User: The target is a bacterial DUF7668 domain-containing protein: MIESTVRHIYSLLQSQHYEAVEKLTNGIRLSADEIEEAITDYGCRLVPYPDSVELDIVEVTGSTPKEWSVVAPVFTVEEGLSDLSIELSLVDNGQEIYRSELDNIRVR

The starting binder is a nanobody: QLQLVESGGGLVQAGGSMRLSCAASGTIIKYAIGWHRQAPGKQRELVAKIGKKFTRYDDSVKGRFTISRDNTKNTVYLQMNSLKVEDTAVYYCAARAFTDIDLEYWGQGTQVTVSS

Computed backbone of the complex, before any changes:
């Protein structure tokens, strides 16, 4: 499921479990060290997601199995809803947590 | 736009040492910097990468090569010791932004030739 997957990845980032994020996302574009440096270079402390979070979700046309491009917000102590985004590719695997790739961490 | 210029390549005998430099046109503080190499007929491969708090090395160069950065000079170095013929390649410097890995810049490369 898309939201369950995003919330899981975000919780790992918020709790600074960067190696777990790398393993979950297969380390294709960003390693644990690169994920950590993207977050720390931004310079803000992540806070947990609120109960309701707006995700930007686009289905990849013609994908088999189904695949989505997701842009997820980041919330920080300093800013609340920040300008920082997490960009993900998710693939339906029939499970609650989809197969994931972390494509980028950048300012929207 | 960040520009990167490699220097320090040339001909060296096996067992010798060489230092490559990568000079940037601006500040490198927000970038991870990597050295890559490409031998004839082979794919380009990462040799070493340096961030703010990490370094990474390809297994084939561990213990022989050392990457370092001088942020005040906007320069990254690759010290290459105990060179082997297999290290012969064009060496490229690349910079990739921490908070947007699509922002990536490459140098033109410097030839390193290791003779037996």
């Amino acid at each position: 499921m898309i939201e369950s997957t995003v919330r899981h990845i975000y919780s790992l980032l918020q709790s600074q479990h960067y190696e777990a994020v790398e393993k979950l996302t297969n380390g294709i574009r960003l390693s644990a060290d690169e994920i950590e440096e993207a977050i720390t270079d931004y310079g803000c402390r992540l806070v947990p997601y609120p109960d309701s979070v707006e995700l930007d979700i686009v289905e990849v046309t013609g994908s088999t199995p189904k695949e989505w491009s997701v842009v997820a917000p980041v919330f920080t102590v300093e800013e609340g809803l920040s300008d920082l985004s997490i960009e993900l590719s998710l693939v339906d695997n029939g499970q609650e947590i989809y197969r994931s790739e972390l494509d980028n961490i950048r300012v929207r | 736009q960040l520009q990167l210029v490699e220097s320090g390549g040339g001909l060296v005998q096996a067992g010798g040492s060489m230092r490559l430099s990568c000079a940037a046109s601006g500040t490198i503080i927000k970038y991870a910097i990597g050295w890559h190499r490409q031998a004839p007929g082979k794919q380009r491969e990462l040799v070493a990468k340096i961030g703010k708090k990490f370094t990474r090395y390809d297994d084939s160069v561990k213990g022989r090569f050392t990457i370092s950065r001088d942020n005040t000079k906007n320069t990254v170095y690759l010290q290459m010791n105990s060179l082997k013929v297999e290290d012969t390649a064009v060496y490229y410097c690349a910079a990739r932004a921490f908070t947007d890995i699509d922002l990536e810049y490459w140098g033109q490369g410097t030839q390193v030739t290791v003779s037996s």

Where do they meet?

Reply: The site includes an acidic helical surface on the target, with Asp33, Glu34, Glu37, Ala38 and Asp41, plus loop residues Arg29 and Leu30 and a strand carrying Asn104 and Arg106. All three of the binder's CDR loops meet the helical surface, and CDR3 also reaches the loop and strand. Numbering is sequential along each chain, without an antibody scheme. Every structure and outcome here is computed, and none is measured.

User: What does the mutation K52H do?

Reply: Predicted binding is stronger, so this becomes the best design so far. In CDR2, the binder's Lys52 lies against target Asp41 and forms a salt bridge with it. Histidine keeps only the backbone hydrogen bond to target Glu37. Elsewhere, binder Thr99 gains a hydrogen bond to Asp41, while binder Arg96 loses its salt bridge to target Glu34. These exchanges do not readily explain the gain.

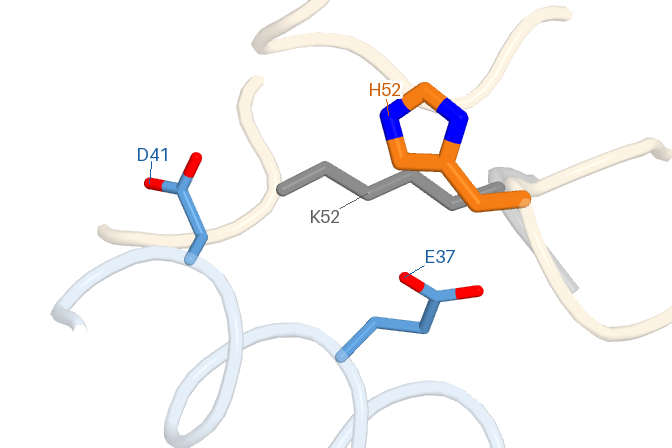
K52H is shown with the old side chain gray, the new one orange, and target Glu37 and Asp41 blue. Only one of the repeated predictions is pictured each time, with dashes for its possible hydrogen bonds; only those that persist from model to model count as bonds in the text.

User: What about adding A32F+F98I?

Reply: The design is predicted to bind much more tightly, and both mutations are carried forward. In CDR1, Ala32 has no lasting contact, whereas phenylalanine rests against target Glu34 and Glu37. In CDR3, Ile98 keeps the old ring's contacts with target Glu37 and Asp41 and adds Ala38. Among other shifts, binder Phe54 reaches target Glu34 and binder Asp102 hydrogen-bonds to target Asn104, although binder Thr99 and Asp100 each give up a hydrogen bond. Fuller packing along the helix may be the reason, but this step cannot separate the two mutations.

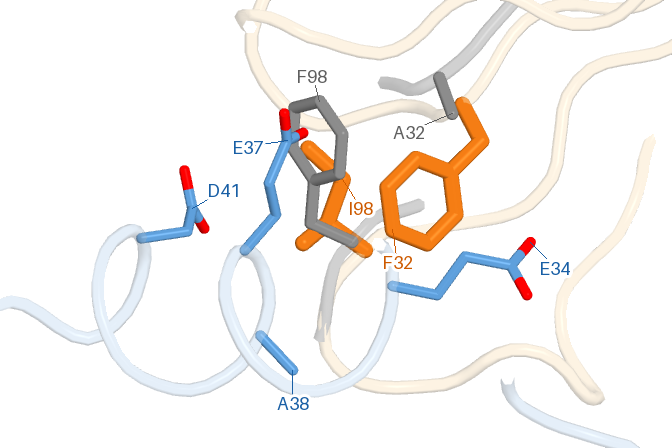
A32F+F98I is shown with target Glu34, Glu37, Ala38 and Asp41.

User: How does I98N compare with that design?

Reply: It is predicted to bind more weakly. Asparagine touches and hydrogen-bonds to target Asp41 but lacks isoleucine's contacts with Glu37 and Ala38. Binder Lys30 also loses its salt bridge to Asp41, and the new bond apparently does not repay these losses.

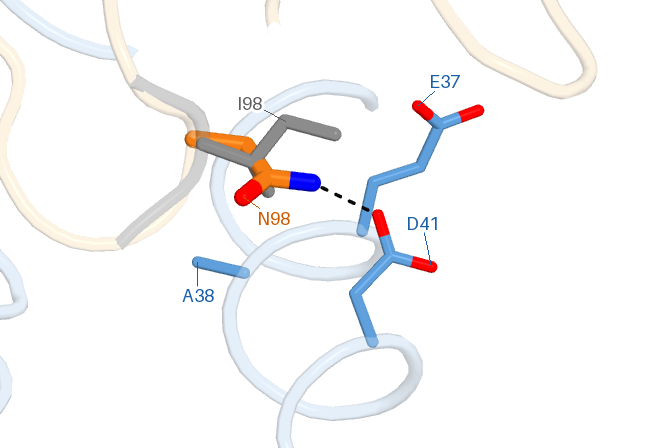
I98N is shown with target Glu37, Ala38 and Asp41.

User: And I98R?

Reply: Predicted binding is again weaker, so Ile98 stays. Arginine forms salt bridges with target Glu37 and Asp41, but the Ala38 contact and binder Lys30's bridge disappear. Both replacements suggest that this position suits nonpolar packing despite its acidic surroundings.

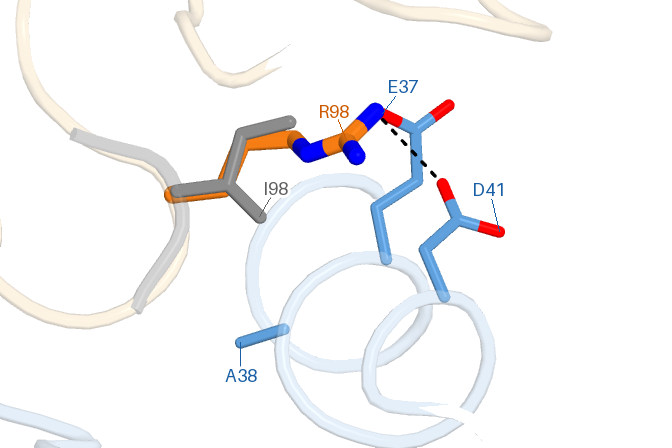
I98R appears beside target Glu37, Ala38 and Asp41.

User: What happens with D102Q?

Reply: This step weakens predicted binding. Asp102, in CDR3, forms salt bridges with target Arg29 and Arg106 and a hydrogen bond with Asn104, though it sits near the target's similarly charged Glu87. Neutral glutamine only grazes Asn104, and binder Asp100 loses its own bridge to Arg106.

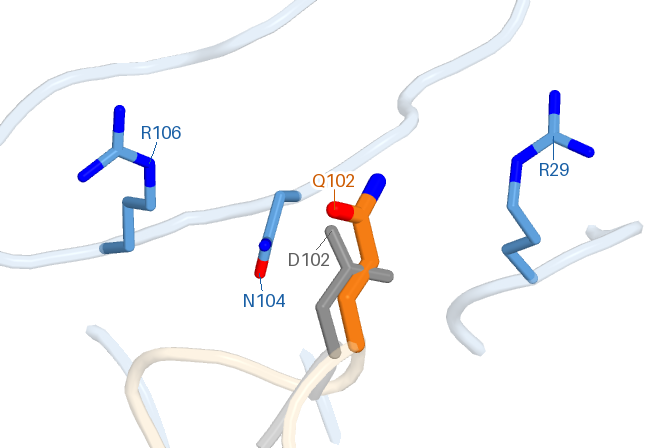
D102Q is shown with target Arg29, Asn104 and Arg106.

User: What about the neighbouring mutation I101N?

Reply: Predicted binding is much weaker. The binder's Ile101 nestles against target Arg29 and Leu30, with a backbone hydrogen bond to Asn104. Asparagine keeps that bond and adds one to the backbone of target Asp103, but trades packing on Arg29 for Asn104. Binder Phe54, Thr99 and Asp102 also lose contacts, suggesting that isoleucine helps seat the wider interface.

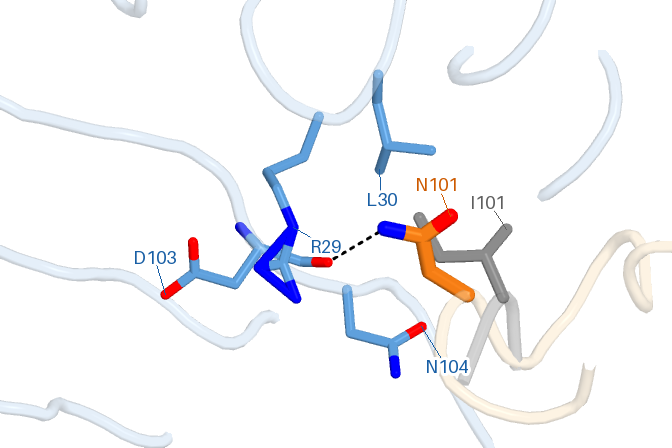
I101N appears with target Arg29, Leu30, Asp103 and Asn104.

User: How does F32I fare?

Reply: It is predicted to bind far more weakly. Isoleucine still touches target Glu34 but misses Glu37, which the ring reaches. Binder Arg96 regains its bridge to Glu34, while binder Phe54 loses contact there and Asp102 loses its bond to target Asn104. Being hydrophobic seems insufficient without the ring's reach.

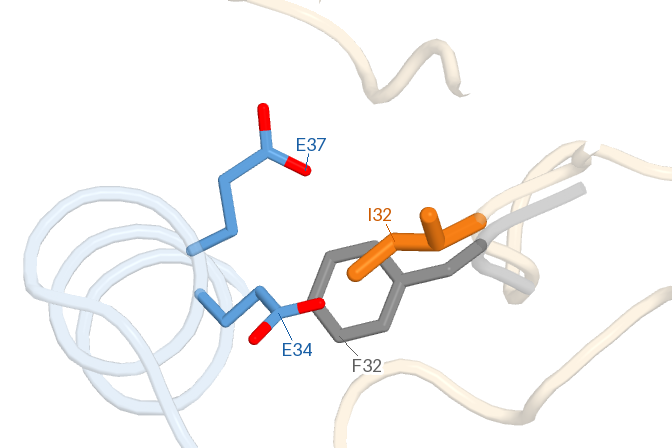
F32I is shown with target Glu34 and Glu37.

User: What does D102K do?

Reply: Predicted binding is weaker than for the best design so far. Lysine turns the repulsion from target Glu87 into a salt bridge, but forfeits aspartate's links to target Arg29, Asn104 and Arg106. Binder Asp100's bridge to Arg106 goes too. Pairing with the arginines appears to be worth more than satisfying Glu87.

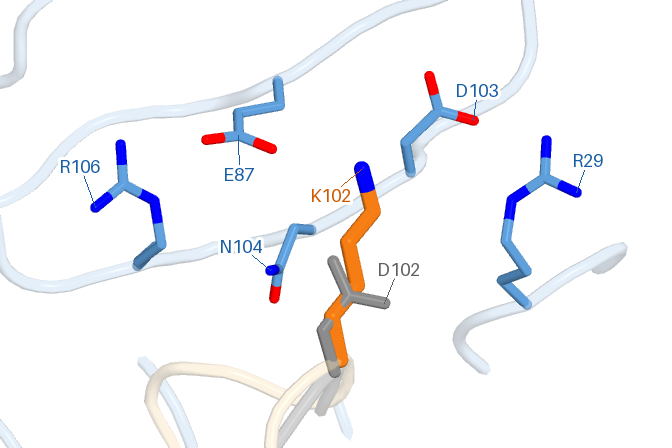
D102K appears among target Arg29, Glu87, Asp103, Asn104 and Arg106.

User: And D100G?

Reply: Predicted binding becomes much weaker. Asp100, in CDR3, hydrogen-bonds to target Asn104 and lies against Arg106 in a salt bridge. Glycine removes that side chain and may loosen the loop, but the variant cannot be placed reliably on the target, so its contacts are unknown.

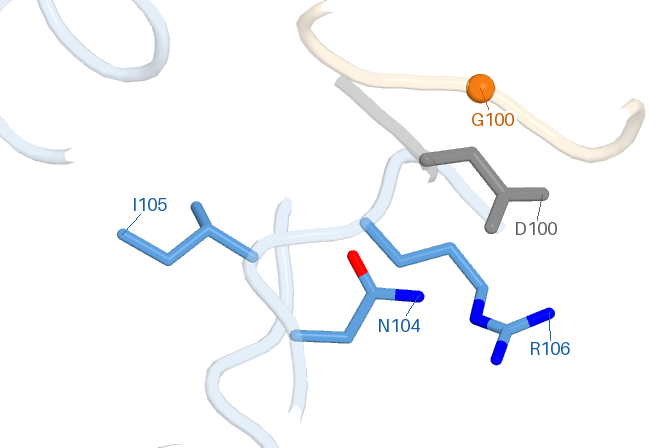
D100G is laid onto the earlier design's pose, with target Asn104, Ile105 and Arg106.

User: What comes of F32Y?

Reply: This variant is predicted to bind much more weakly. Tyrosine preserves the packing against target Glu34 and Glu37 and adds a hydrogen bond to Glu34's backbone, while binder Ile98 loses touch with target Ala38. Accommodating the hydroxyl may disturb nearby packing, though the contacts hardly account for so large a drop.

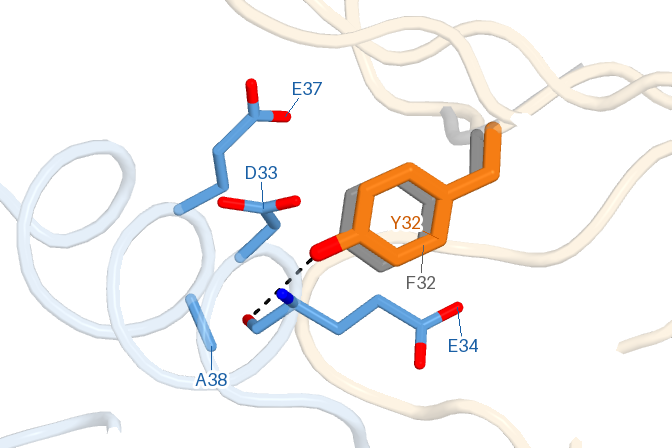
F32Y is shown with target Asp33, Glu34, Glu37 and Ala38.

User: In CDR2, what does F54N do?

Reply: It makes predicted binding far weaker. The binder's Phe54 spreads across target Asp33, Glu34 and Glu37. Asparagine gains hydrogen bonds to Glu37 but no longer covers Glu34. Acidic side chains have nonpolar carbon stems, which a broad ring probably covers better than a small amide.

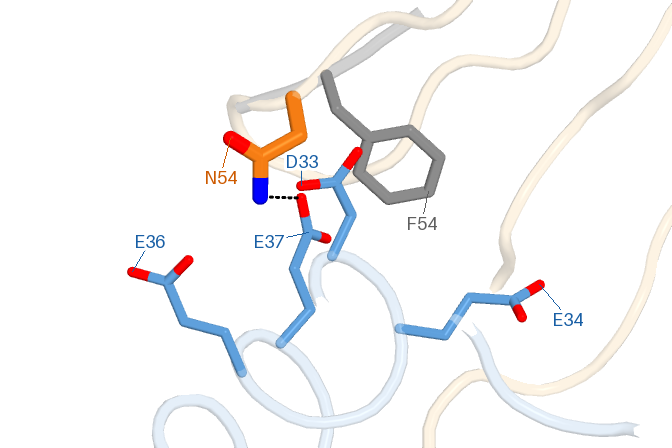
F54N appears with target Asp33, Glu34, Glu36 and Glu37.

User: And F54Y?

Reply: Here too, predicted binding is much weaker. Tyrosine retains the contacts with target Asp33, Glu34 and Glu37 and adds a hydrogen bond to Glu34, so the contacts leave the result unexplained. One possibility is that stripping water from the hydroxyl costs more than the bond returns.

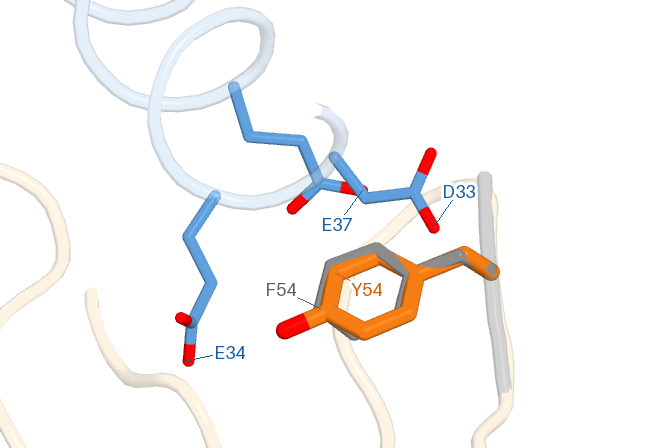
F54Y is shown with target Asp33, Glu34 and Glu37.

User: How does D100Y compare?

Reply: It is predicted to bind far more weakly, and no dependable bound arrangement emerges. Tyrosine lacks the charge that pairs aspartate with target Arg106. Since both tiny and bulky replacements fare badly, aspartate's charge and fit probably matter here.

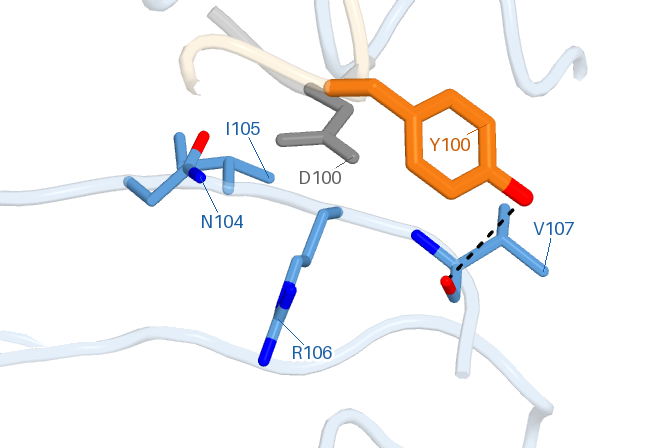
D100Y appears with target Asn104, Ile105, Arg106 and Val107.

User: What about D102T?

Reply: Predicted binding is weaker, so Asp102 remains. Threonine only brushes target Asn104 and Arg106, without aspartate's salt bridges or hydrogen bond. Together with glutamine and lysine, it points to a preference for negative charge between target Arg29 and Arg106.

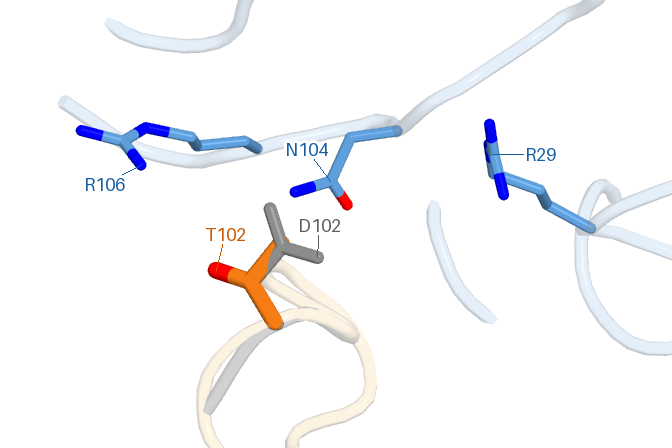
D102T is shown with target Arg29, Asn104 and Arg106.

User: What does F32M+I98E do?

Reply: The pair leaves predicted binding much weaker, with no trustworthy placement on the target. Methionine replaces the ring lying on target Glu34 and Glu37, and glutamate puts a negative charge where isoleucine meets target Glu37, Ala38 and Asp41. Either could hurt, and this step does not show their shares.

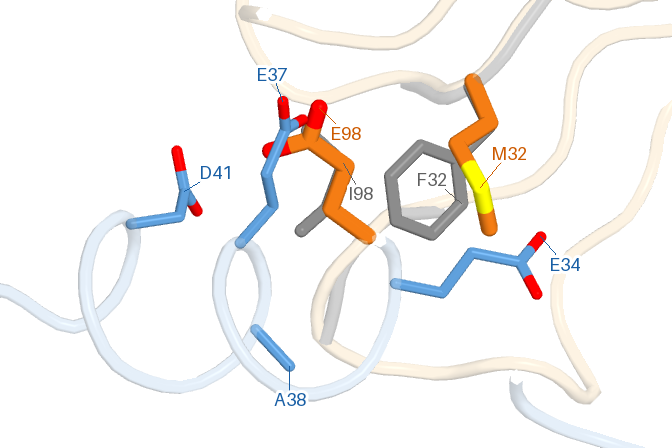
F32M+I98E is laid onto the earlier design's pose, with target Glu34, Glu37, Ala38 and Asp41.

User: And I101L?

Reply: The design is predicted to bind much more weakly. Leucine keeps isoleucine's contacts with target Arg29, Leu30 and Asn104, even adding packing against Asn104. However, binder Thr99 leaves target Ala38, and binder Asp102 loses its bond to Asn104. Both losses also accompany I101N, so isoleucine's branching close to the backbone may help hold CDR3 in shape.

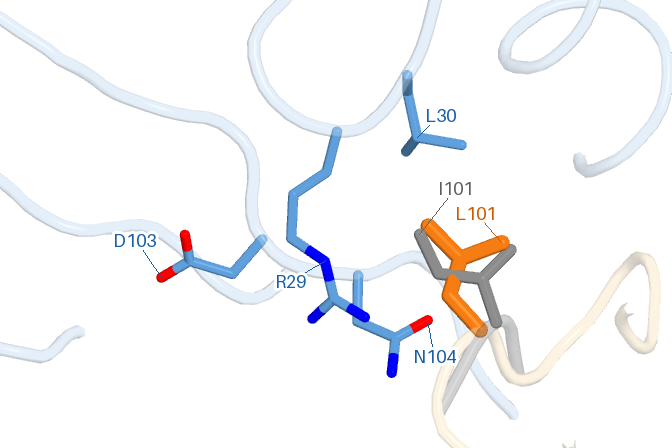
I101L appears with target Arg29, Leu30, Asp103 and Asn104.

User: What happens with T99L?

Reply: It is predicted to bind more tightly and becomes the best design so far. In CDR3, Thr99 touches target Ala38 and shares a backbone hydrogen bond with Val107. Leucine lacks that bond but packs against target Ala38, Asp41, Tyr42 and Val107. Filling this space between helix and strand seems to outweigh both the missing bond and binder Ile98's lost contact with target Glu37.

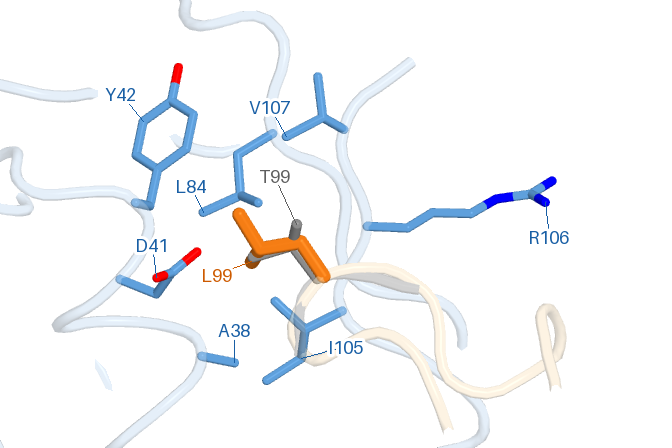
T99L is shown with target Ala38, Asp41, Tyr42, Leu84, Ile105, Arg106 and Val107.

User: From there, what does L99F do?

Reply: Predicted binding is weaker, so leucine is kept. Phenylalanine retains leucine's partners, reaches target Leu84 and restores the backbone bond with target Val107. Binder His52 and Ile101 gain contacts too. Yet binder Lys30 and Ile98 lose their hold on target Asp41, and binder Asp102 loses its bond to target Asn104. The ring may be bulky enough to displace its neighbours.

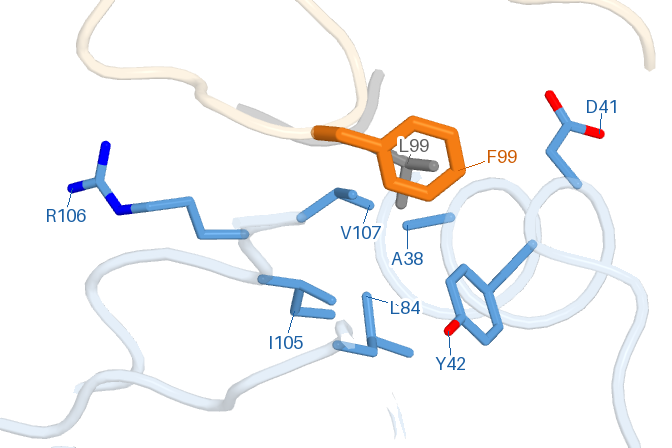
L99F appears with target Ala38, Asp41, Tyr42, Leu84, Ile105, Arg106 and Val107.

User: Which design is best overall?

Reply: The one carrying A32F+K52H+F98I+T99L, which is predicted to bind much more tightly than the start and has a confidently modelled interface. Its sequence is: QLQLVESGGGLVQAGGSMRLSCAASGTIIKYFIGWHRQAPGKQRELVAKIGHKFTRYDDSVKGRFTISRDNTKNTVYLQMNSLKVEDTAVYYCAARAILDIDLEYWGQGTQVTVSS

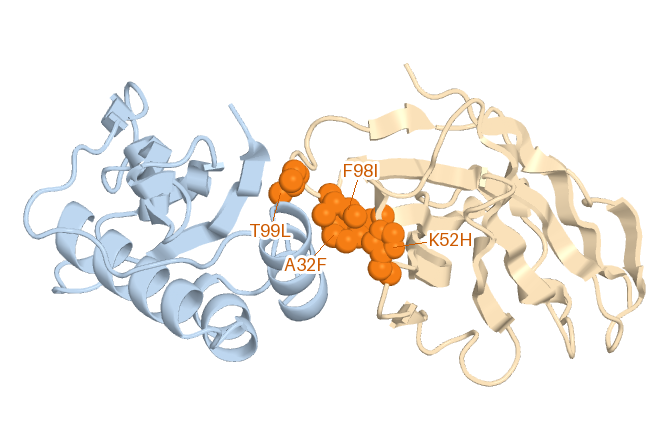
The whole final complex shows the target in pale blue and the binder in pale orange, with side chains that differ from the start as orange spheres.

User: What does this target want from a binder?

Reply: The predictions favor closely fitted nonpolar side chains along the target's helix, despite its acidity. On the binder, that means phenylalanine at 32 and 54 over target Glu34 and Glu37, isoleucine at 98 by target Ala38, and leucine at 99 reaching target Tyr42 and Val107. Histidine is preferred to lysine at 52, for unclear reasons. Binder Lys30 and Lys49 supply salt bridges to the helix, though no step varies them.

At the target's loop and strand, the predictions favor binder Ile101 against target Arg29 and Leu30, flanked by aspartates at 100 and 102 that pair with target Arg106 and Arg29, respectively, and hydrogen-bond to Asn104.

They disfavor removing those negative charges, adding hydroxyls to the two rings or replacing the rings with smaller groups, putting polar or charged residues at 98, and enlarging 99 to phenylalanine. At 101, even leucine is a poor substitute. An extra hydrogen bond or salt bridge often comes with weaker predicted binding here, so each new contact needs weighing against what the rest of the interface loses.